# Side-chain variation in a minibinder against a Sulfobacillus nucleotidyl transferase domain protein

The starting design is a 77-residue minibinder modelled against a polymerase nucleotidyl transferase domain-containing protein from Sulfobacillus. Its second strand pairs with a target strand, while its second helix rests against a target helix.

Target sequence: MPPRVDIPEHLPISIDPNRLTILCRRYGIRELALFGSVLRDDFTSQSDIDVLYDVEPTSPIRSLFDVGRLVVDLEELLGRRVDVSNKQRLYPVLRDEILSTRRVIYAET

Starting design: SIREYTFPFEFKNRSKKKLKNKAGLSPKGLEIQKEYDKQFEQPLEDIRKEFGYDVPLFIKLKVDDDGNMVVTVYIFN

Here is the predicted structure of the unmutated complex.
């Protein structure tokens, strides 16, 4: 099944959908979402991109070392500095807010 | 409250050595990854002792200009 790629036209950054798919498959990502200031009017040239990632159980991401590689590759894709957070590690009190405001750009089916 | 932890630039050097490309992780590569994970356990334990084990945390990770892994913990106390 092909993944669902949904990149909003109004983002302040450009994202190549083919490169996004290759990256997500490389890291075993089943969902990748943007959140935070990139989705709001307070995004500036100094802002980092906030990314929320969710992985398949078979993902090669096993350690902080692997997360660092993901960050570097996302920065190359997005053209900007990136902060990542793991969807599976969100505390319940924060989960509803983040999940209700995030914009999913990649999802495996 | 906000706490920030910087892990040595050795991460960038390990990535350049392509440890994963040598038919998976070698015994040395696995040891390096275990040491990275262990290095973050103590900071998290220190936060929990100071603020309580049930305090909500939000954790962000980035790579800084020197190639170090930087972990930022937002503490909702």
């Amino acid at each position: 099944m092909p993944p669902r790629v949904d990149i909003p036209e109004h983002l302040p950054i450009s994202i190549d959908p083919n490169r996004l798919t290759i990256l997500c498959r490389r890291y075993g990502i089943r969902e990748l979402a943007l959140f935070g200031s990139v989705l709001r009017d307070d995004f500036t040239s100094q802002s980092d991109i906030d990314v929320l990632y969710d992985v398949e159980p078979t993902s090669p991401i096993r350690s902080l070392f692997d997360v660092g590689r993901l960050v570097v590759d996302l920065e190359e894709l997005l053209g900007r500095r990136v902060d990542v957070s793991n969807k599976q590690r969100l505390y319940p009190v924060l989960r509803d807010e983040i999940l209700s405001t995030r914009r999913v750009i990649y999802a495996e089916t | 409250s906000i706490r920030e932890y910087t892990f040595p630039f050795e991460f960038k050097n390990r990535s350049k050595k392509k440890l994963k490309n040598k038919a998976g992780l070698s015994p040395k590569g696995l040891e390096i990854q275990k040491e990275y994970d262990k290095q973050f356990e103590q900071p998290l334990e220190d936060i929990r002792k100071e603020f309580g084990y049930d305090v909500p945390l939000f954790i962000k990770l980035k790579v800084d200009d020197d190639g170090n892994m930087v972990v930022t913990v937002y503490i909702f106390n």

Binder Ile59 and Leu61 hydrogen-bond through their backbones to target Ser85 and Val84, and binder Phe58 occupies a largely hydrophobic patch. Binder Tyr36, Phe40 and Val63 cover the target helix that begins at Leu64.

All structures here are computed, and every effect on binding is a judgement drawn from a predicted interface, not a measurement. Each candidate is made from and compared with the reference, the best design so far.

## 1. V55E

Binder Val55, in a loop, grazes target Tyr91. The candidate is predicted to bind far worse, and no reliable pose emerges. A charge may be poorly tolerated beside this hydrophobic patch.

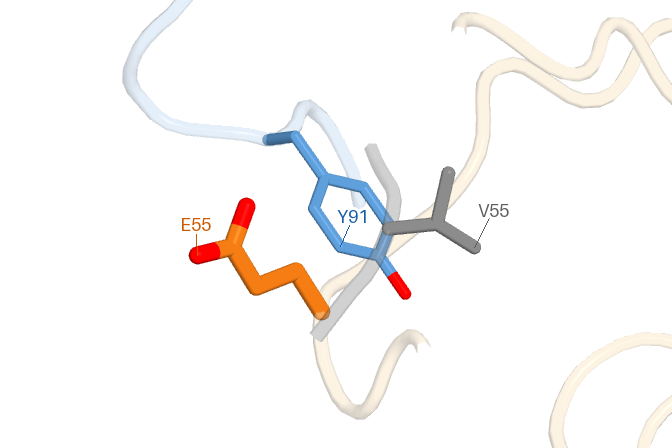
V55E laid onto the earlier pose, with the old side chain gray, the new one orange and target Tyr91 blue. Each close-up shows one of several predicted models, with close polar atoms joined by dashes; only those that persist from model to model count as bonds in the text.

## 2. K20E

Lys20, in the binder's first helix, lightly touches target Arg69. Predicted binding is essentially unchanged. The glutamate stays in marginal contact, forming no salt bridge despite its complementary charge.

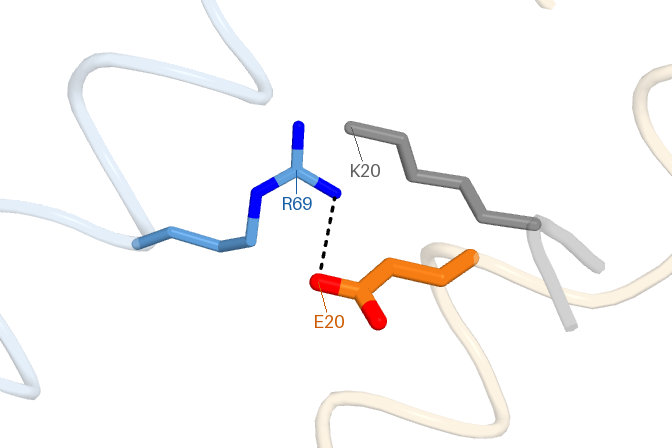
K20E beside target Arg69, with the old binder laid onto the new pose.

## 3. R48W and I59S

Binder Arg48, in the second helix, brushes target Tyr91, and binder Ile59 bonds to target Ser85. The pair is predicted to bind worse. Trp48 finds no lasting contact, while Ser59 keeps the backbone bond. Serine may support the strand less well than isoleucine, but neither mutation is isolated.

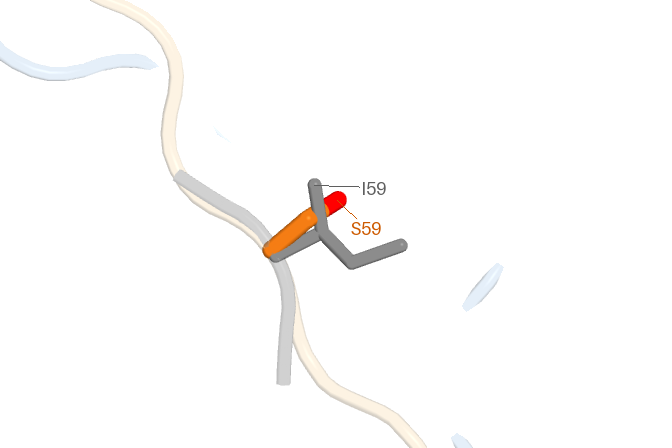
I59S, with no target residue near enough to draw.

## 4. R14E and F58V

Binder loop residue Arg14 has no stable contact, whereas Phe58 nestles among target Phe35, Ser85, Leu90, Leu94 and Ile98. This candidate is predicted to bind far worse and cannot be placed reliably. Valine is probably too small to replace the ring, although R14E may contribute.

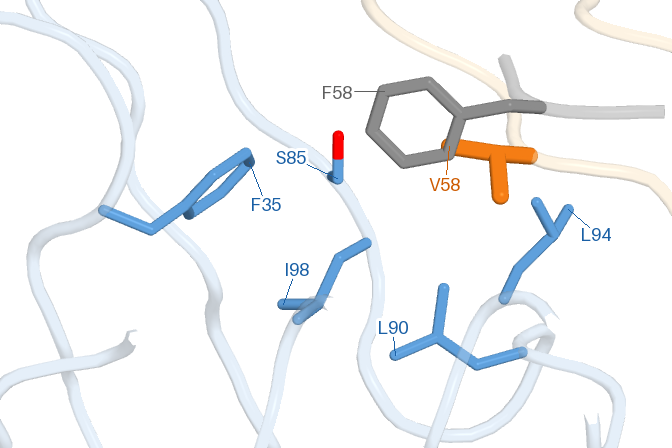
F58V among target Phe35, Ser85, Leu90, Leu94 and Ile98.

## 5. Y36L, L61S and D65Q

Binder Tyr36 and Leu61 lie against target Phe65 and Val67 respectively, and binder Asp65 forms a salt bridge with target Arg81. The prediction hardly moves. Leu36 reaches target Leu64 and Phe65, Ser61 keeps only the backbone bond, and Gln65 loses the bridge. Either the lost contacts matter little or the new packing offsets them.

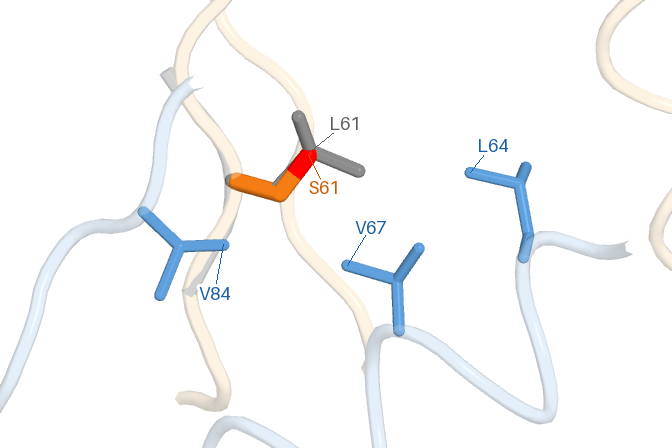
L61S with target Leu64, Val67 and Val84.

## 6. Q33E and M69V

Gln33, in the binder's second helix, skims target Ser63, Phe65 and Asp66; Met69, in its third strand, covers target Gly68. The candidate is predicted to bind better and becomes the reference. Glu33 settles against target Phe65, while Val69 only grazes target Leu64 and Gly68. Binder Phe7 gains packing with target Leu64, and binder Lys62 loosens from target Asp83. A closer fit to the target helix may explain the gain, though neither mutation can be credited alone.

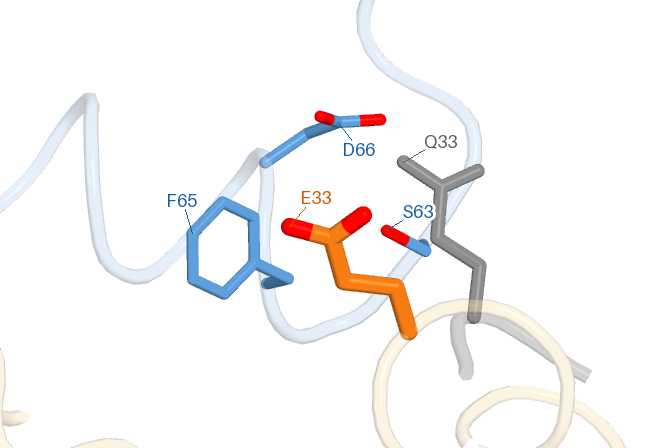
Q33E with target Ser63, Phe65 and Asp66.

## 7. F11M

Binder loop residue Phe11 spans target Phe65, Gly68, Arg69 and Val72. The candidate is predicted to bind about equally well. Met11 holds no steady contact, but binder Leu19 and Lys22 engage target Arg69, perhaps compensating.

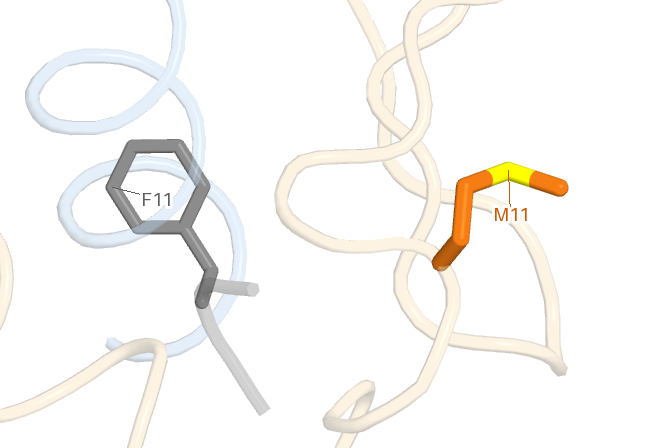
F11M, with the old binder laid onto the new pose and no target residue near enough to draw.

## 8. F9T

Phe9, in the same binder loop, contacts target Leu64 and Phe65. Predicted binding stays level. Threonine retains only the Phe65 contact, suggesting that the binder's ring is dispensable.

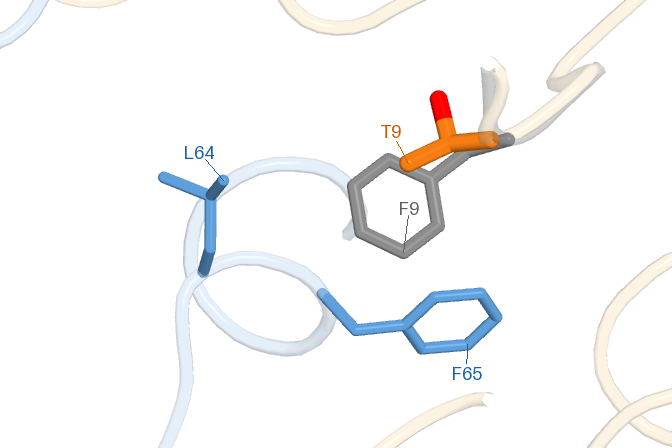
F9T with target Leu64 and Phe65.

## 9. K60R and K62R

On the binder's second strand, Lys60 forms salt bridges with target Asp50 and Asp83, and Lys62 brushes target Val71, Val82 and Asp83. No appreciable change in binding is predicted. The arginines preserve both charge and contacts, which probably explains the result, although binder Phe11 leaves target Val72.

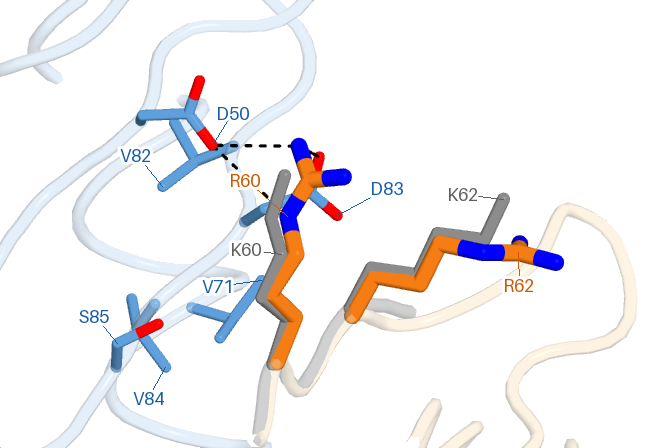
K60R and K62R with target Asp50, Val71 and Val82 to Ser85.

## 10. K12N, L57Y and V63I

Binder loop residue Lys12 has no lasting contact. On the second strand, Leu57 meets target Tyr91, and Val63 fits against target Gly68, Val71 and Val72. The combination is predicted to bind worse. Asn12 remains free and Tyr57 keeps its partner, but Ile63 loses target Val72. Binder Phe11 leaves target Gly68, Arg69 and Val72, while binder Leu19 gains a backbone bond to that arginine. Extra bulk at position 63 may disturb the fit, though the mutations are not separated.

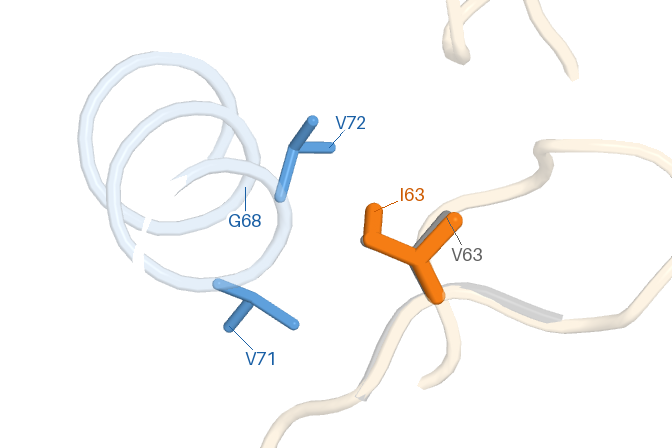
V63I with target Gly68, Val71 and Val72.

## 11. K60A and V63L

Binder Lys60 pairs with target Asp50 and Asp83, while binder Val63 sits on the target helix. The candidate is predicted to bind worse. Ala60 loses the salt bridges, and Leu63 loses target Gly68. Binder Phe11 slips from target Arg69 and Val72, although binder Lys62 regains target Asp83. Leucine may fit the helix poorly, but its effect cannot be separated from that of shortening residue 60.

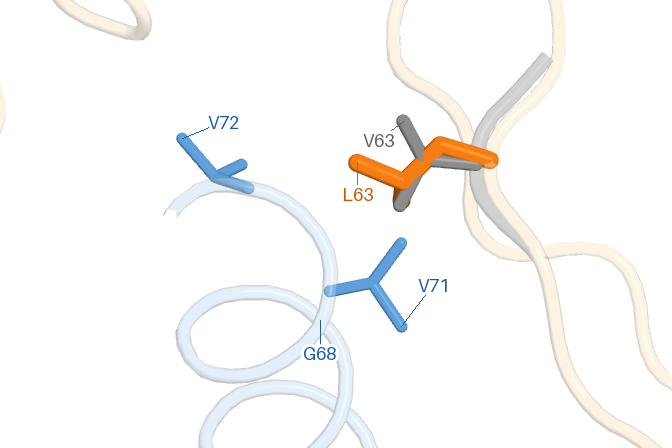
V63L with target Gly68, Val71 and Val72.

## 12. F7V and F9N

Phe7, on the binder's first strand, touches target Leu64, and binder Phe9 touches target Leu64 and Phe65. Replacing both gives a design predicted to bind better, which becomes the reference. Val7 meets target Phe65, while Asn9 and Phe11 disengage. Binder Lys16 now contacts target Val72 and forms a salt bridge with target Glu75, and binder Leu19 covers target Gly68. Removing the rings may let the first helix approach.

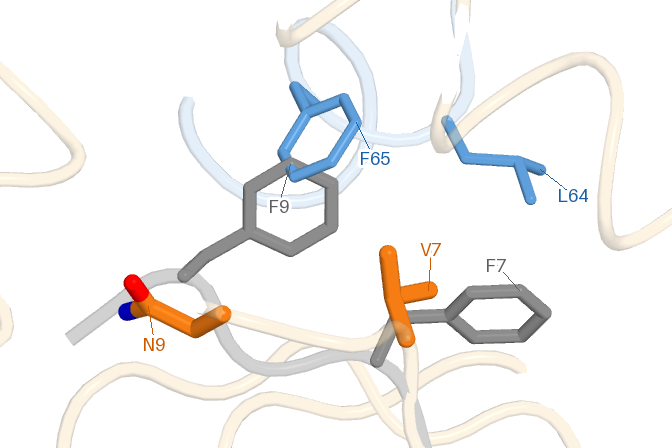
F7V and F9N with target Leu64 and Phe65.

## 13. K60I

In this reference, binder Lys60 pairs with target Asp50 and rests against target Asp83. Binding is predicted to be much the same. Isoleucine keeps the packing without the salt bridge, implying that the charge is not essential.

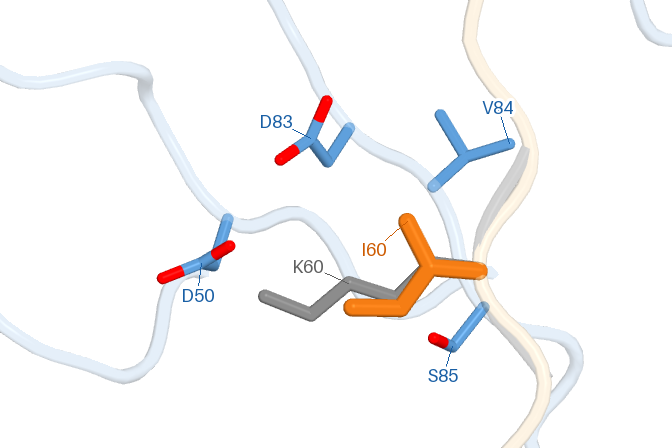
K60I with target Asp50, Asp83, Val84 and Ser85.

## 14. P43H

Pro43 lies in the binder's second helix without a persistent target contact. The candidate is predicted to bind better, and the mutation is carried forward. His43 also lacks steady contact, but salt bridges appear from binder Glu41 to target Arg89 and from binder Lys60 to target Asp83. Binder Glu33 also nears the like-charged target Asp66. Proline interrupts helical hydrogen bonding, so its removal plausibly helps the helix seat itself.

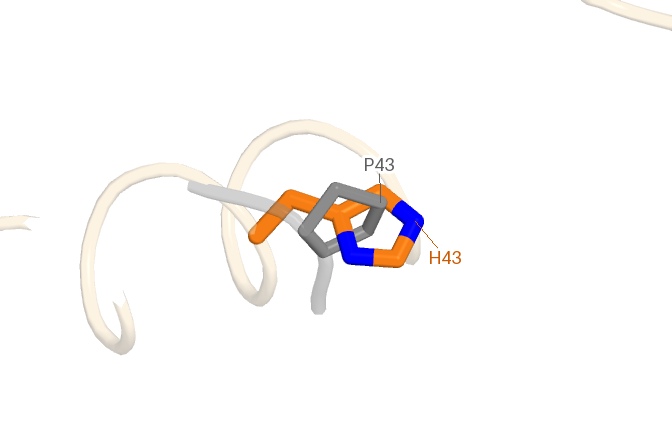
P43H, with no target residue near enough to draw.

## 15. V55L and L57I

Binder Val55 grazes target Tyr91, and binder Leu57 lies against it. Predicted binding is comparable to that of the reference. Both contacts persist, suggesting that this edge accepts similar aliphatic side chains.

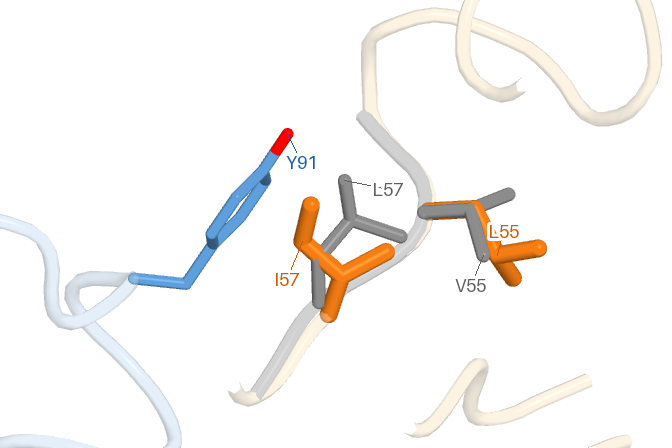
V55L and L57I beside target Tyr91.

## 16. K62R

Binder Lys62 lightly touches target Val82 and Asp83. The mutation is predicted to be neutral. Arginine adds only a glancing contact with target Val71, consistent with a peripheral position.

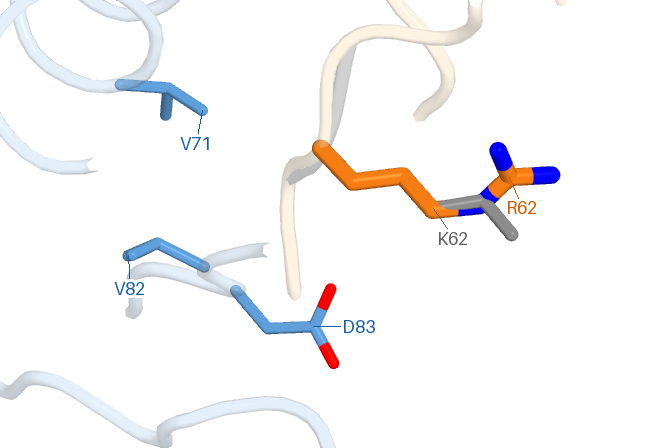
K62R with target Val71, Val82 and Asp83.

## 17. E33D and V63Y

Binder Glu33 contacts target Phe65 and pairs with target Arg69, close to Asp66; binder Val63 rests on target Gly68, Val71 and Val72. The candidate is predicted to bind far worse. Asp33 gains target Ser63 but loses its salt bridge. Tyr63 keeps only Val72, adding a backbone bond to target Arg81. Binder Leu19 leaves target Gly68, and binder Lys22 loses its bridge to target Asp66. Tyrosine may wedge the surfaces apart, in line with the other enlargements at position 63, though the shorter acid could also contribute.

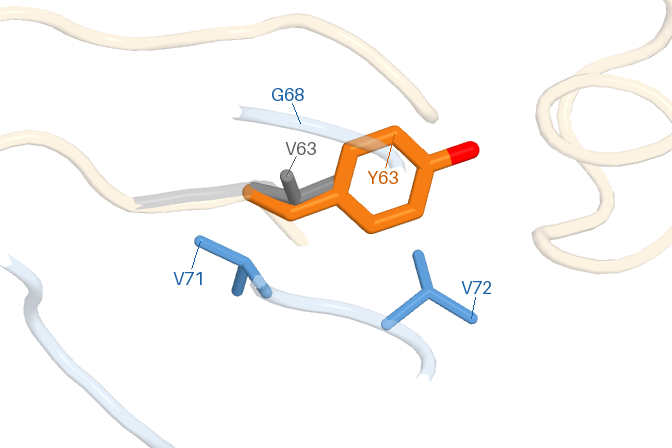
V63Y with target Gly68, Val71 and Val72.

## 18. F11G, Y36K and K62R

Binder Phe11 now has no stable contact, Tyr36 lies against target Phe65, and Lys62 skims target Val82 and Asp83. The combination is predicted to bind better and becomes the reference. Gly11 stays free, Lys36 keeps target Phe65, and Arg62 remains peripheral, while binder Val69 gains packing with target Leu64. Since K62R alone is neutral, the gain probably involves F11G or Y36K, but the contacts do not clearly explain it.

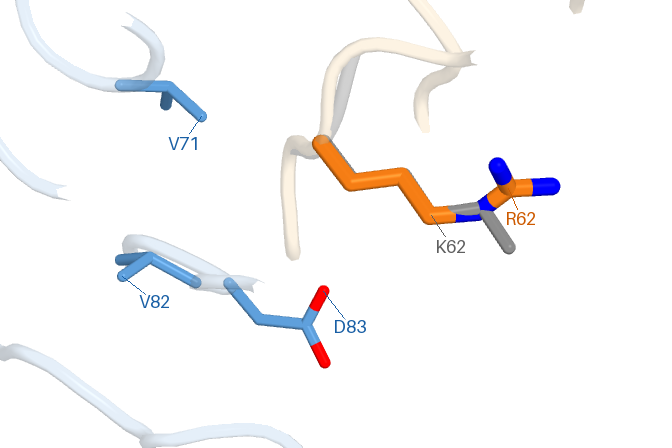
K62R beside target Val71, Val82 and Asp83.

## The final design and what the predictions favor

Candidate 18 is the best overall and is predicted to bind far better than the start, with a confidently modelled interface. It carries F7V, F9N, F11G, Q33E, Y36K, P43H, K62R and M69V.

Final design: SIREYTVPNEGKNRSKKKLKNKAGLSPKGLEIEKEKDKQFEQHLEDIRKEFGYDVPLFIKLRVDDDGNVVVTVYIFN

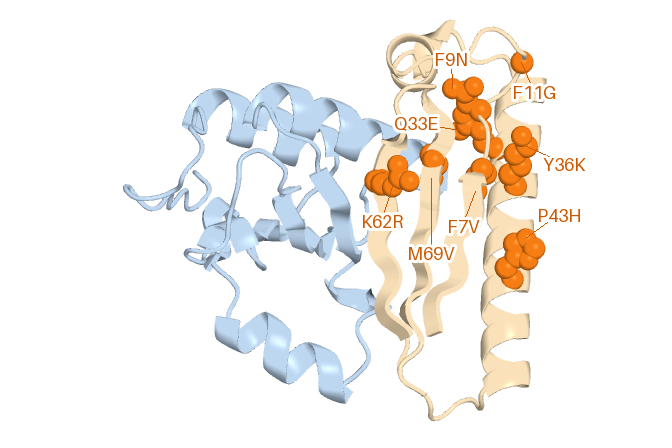
The final complex, with the target pale blue, the binder pale orange and side chains that differ from the start as orange spheres.

The predictions favor a binder strand paired with target Val84 and Ser85, with a large hydrophobic residue such as phenylalanine at binder position 58 and a compact valine at 63. Aliphatic residues suit binder positions 55 and 57, beside target Tyr91. Binder position 60 accepts lysine, arginine or isoleucine, and 62 accepts lysine or arginine.

Around target Leu64 and Phe65, the favored binder packs with Val7, Glu33, Lys36, Phe40 and Val69. It has smaller residues in place of the rings at 7, 9 and 11, and no proline at 43. Its Lys16, Lys20 and Lys22 meet acidic residues on the target helix, and its Glu33 and Glu41 meet target arginines, although an individual salt bridge need not be decisive.

The predictions argue against an acid at binder position 55. On evidence from combined mutations only, they also discourage shrinking Phe58, enlarging Val63, and pairing tryptophan at 48 with serine at 59.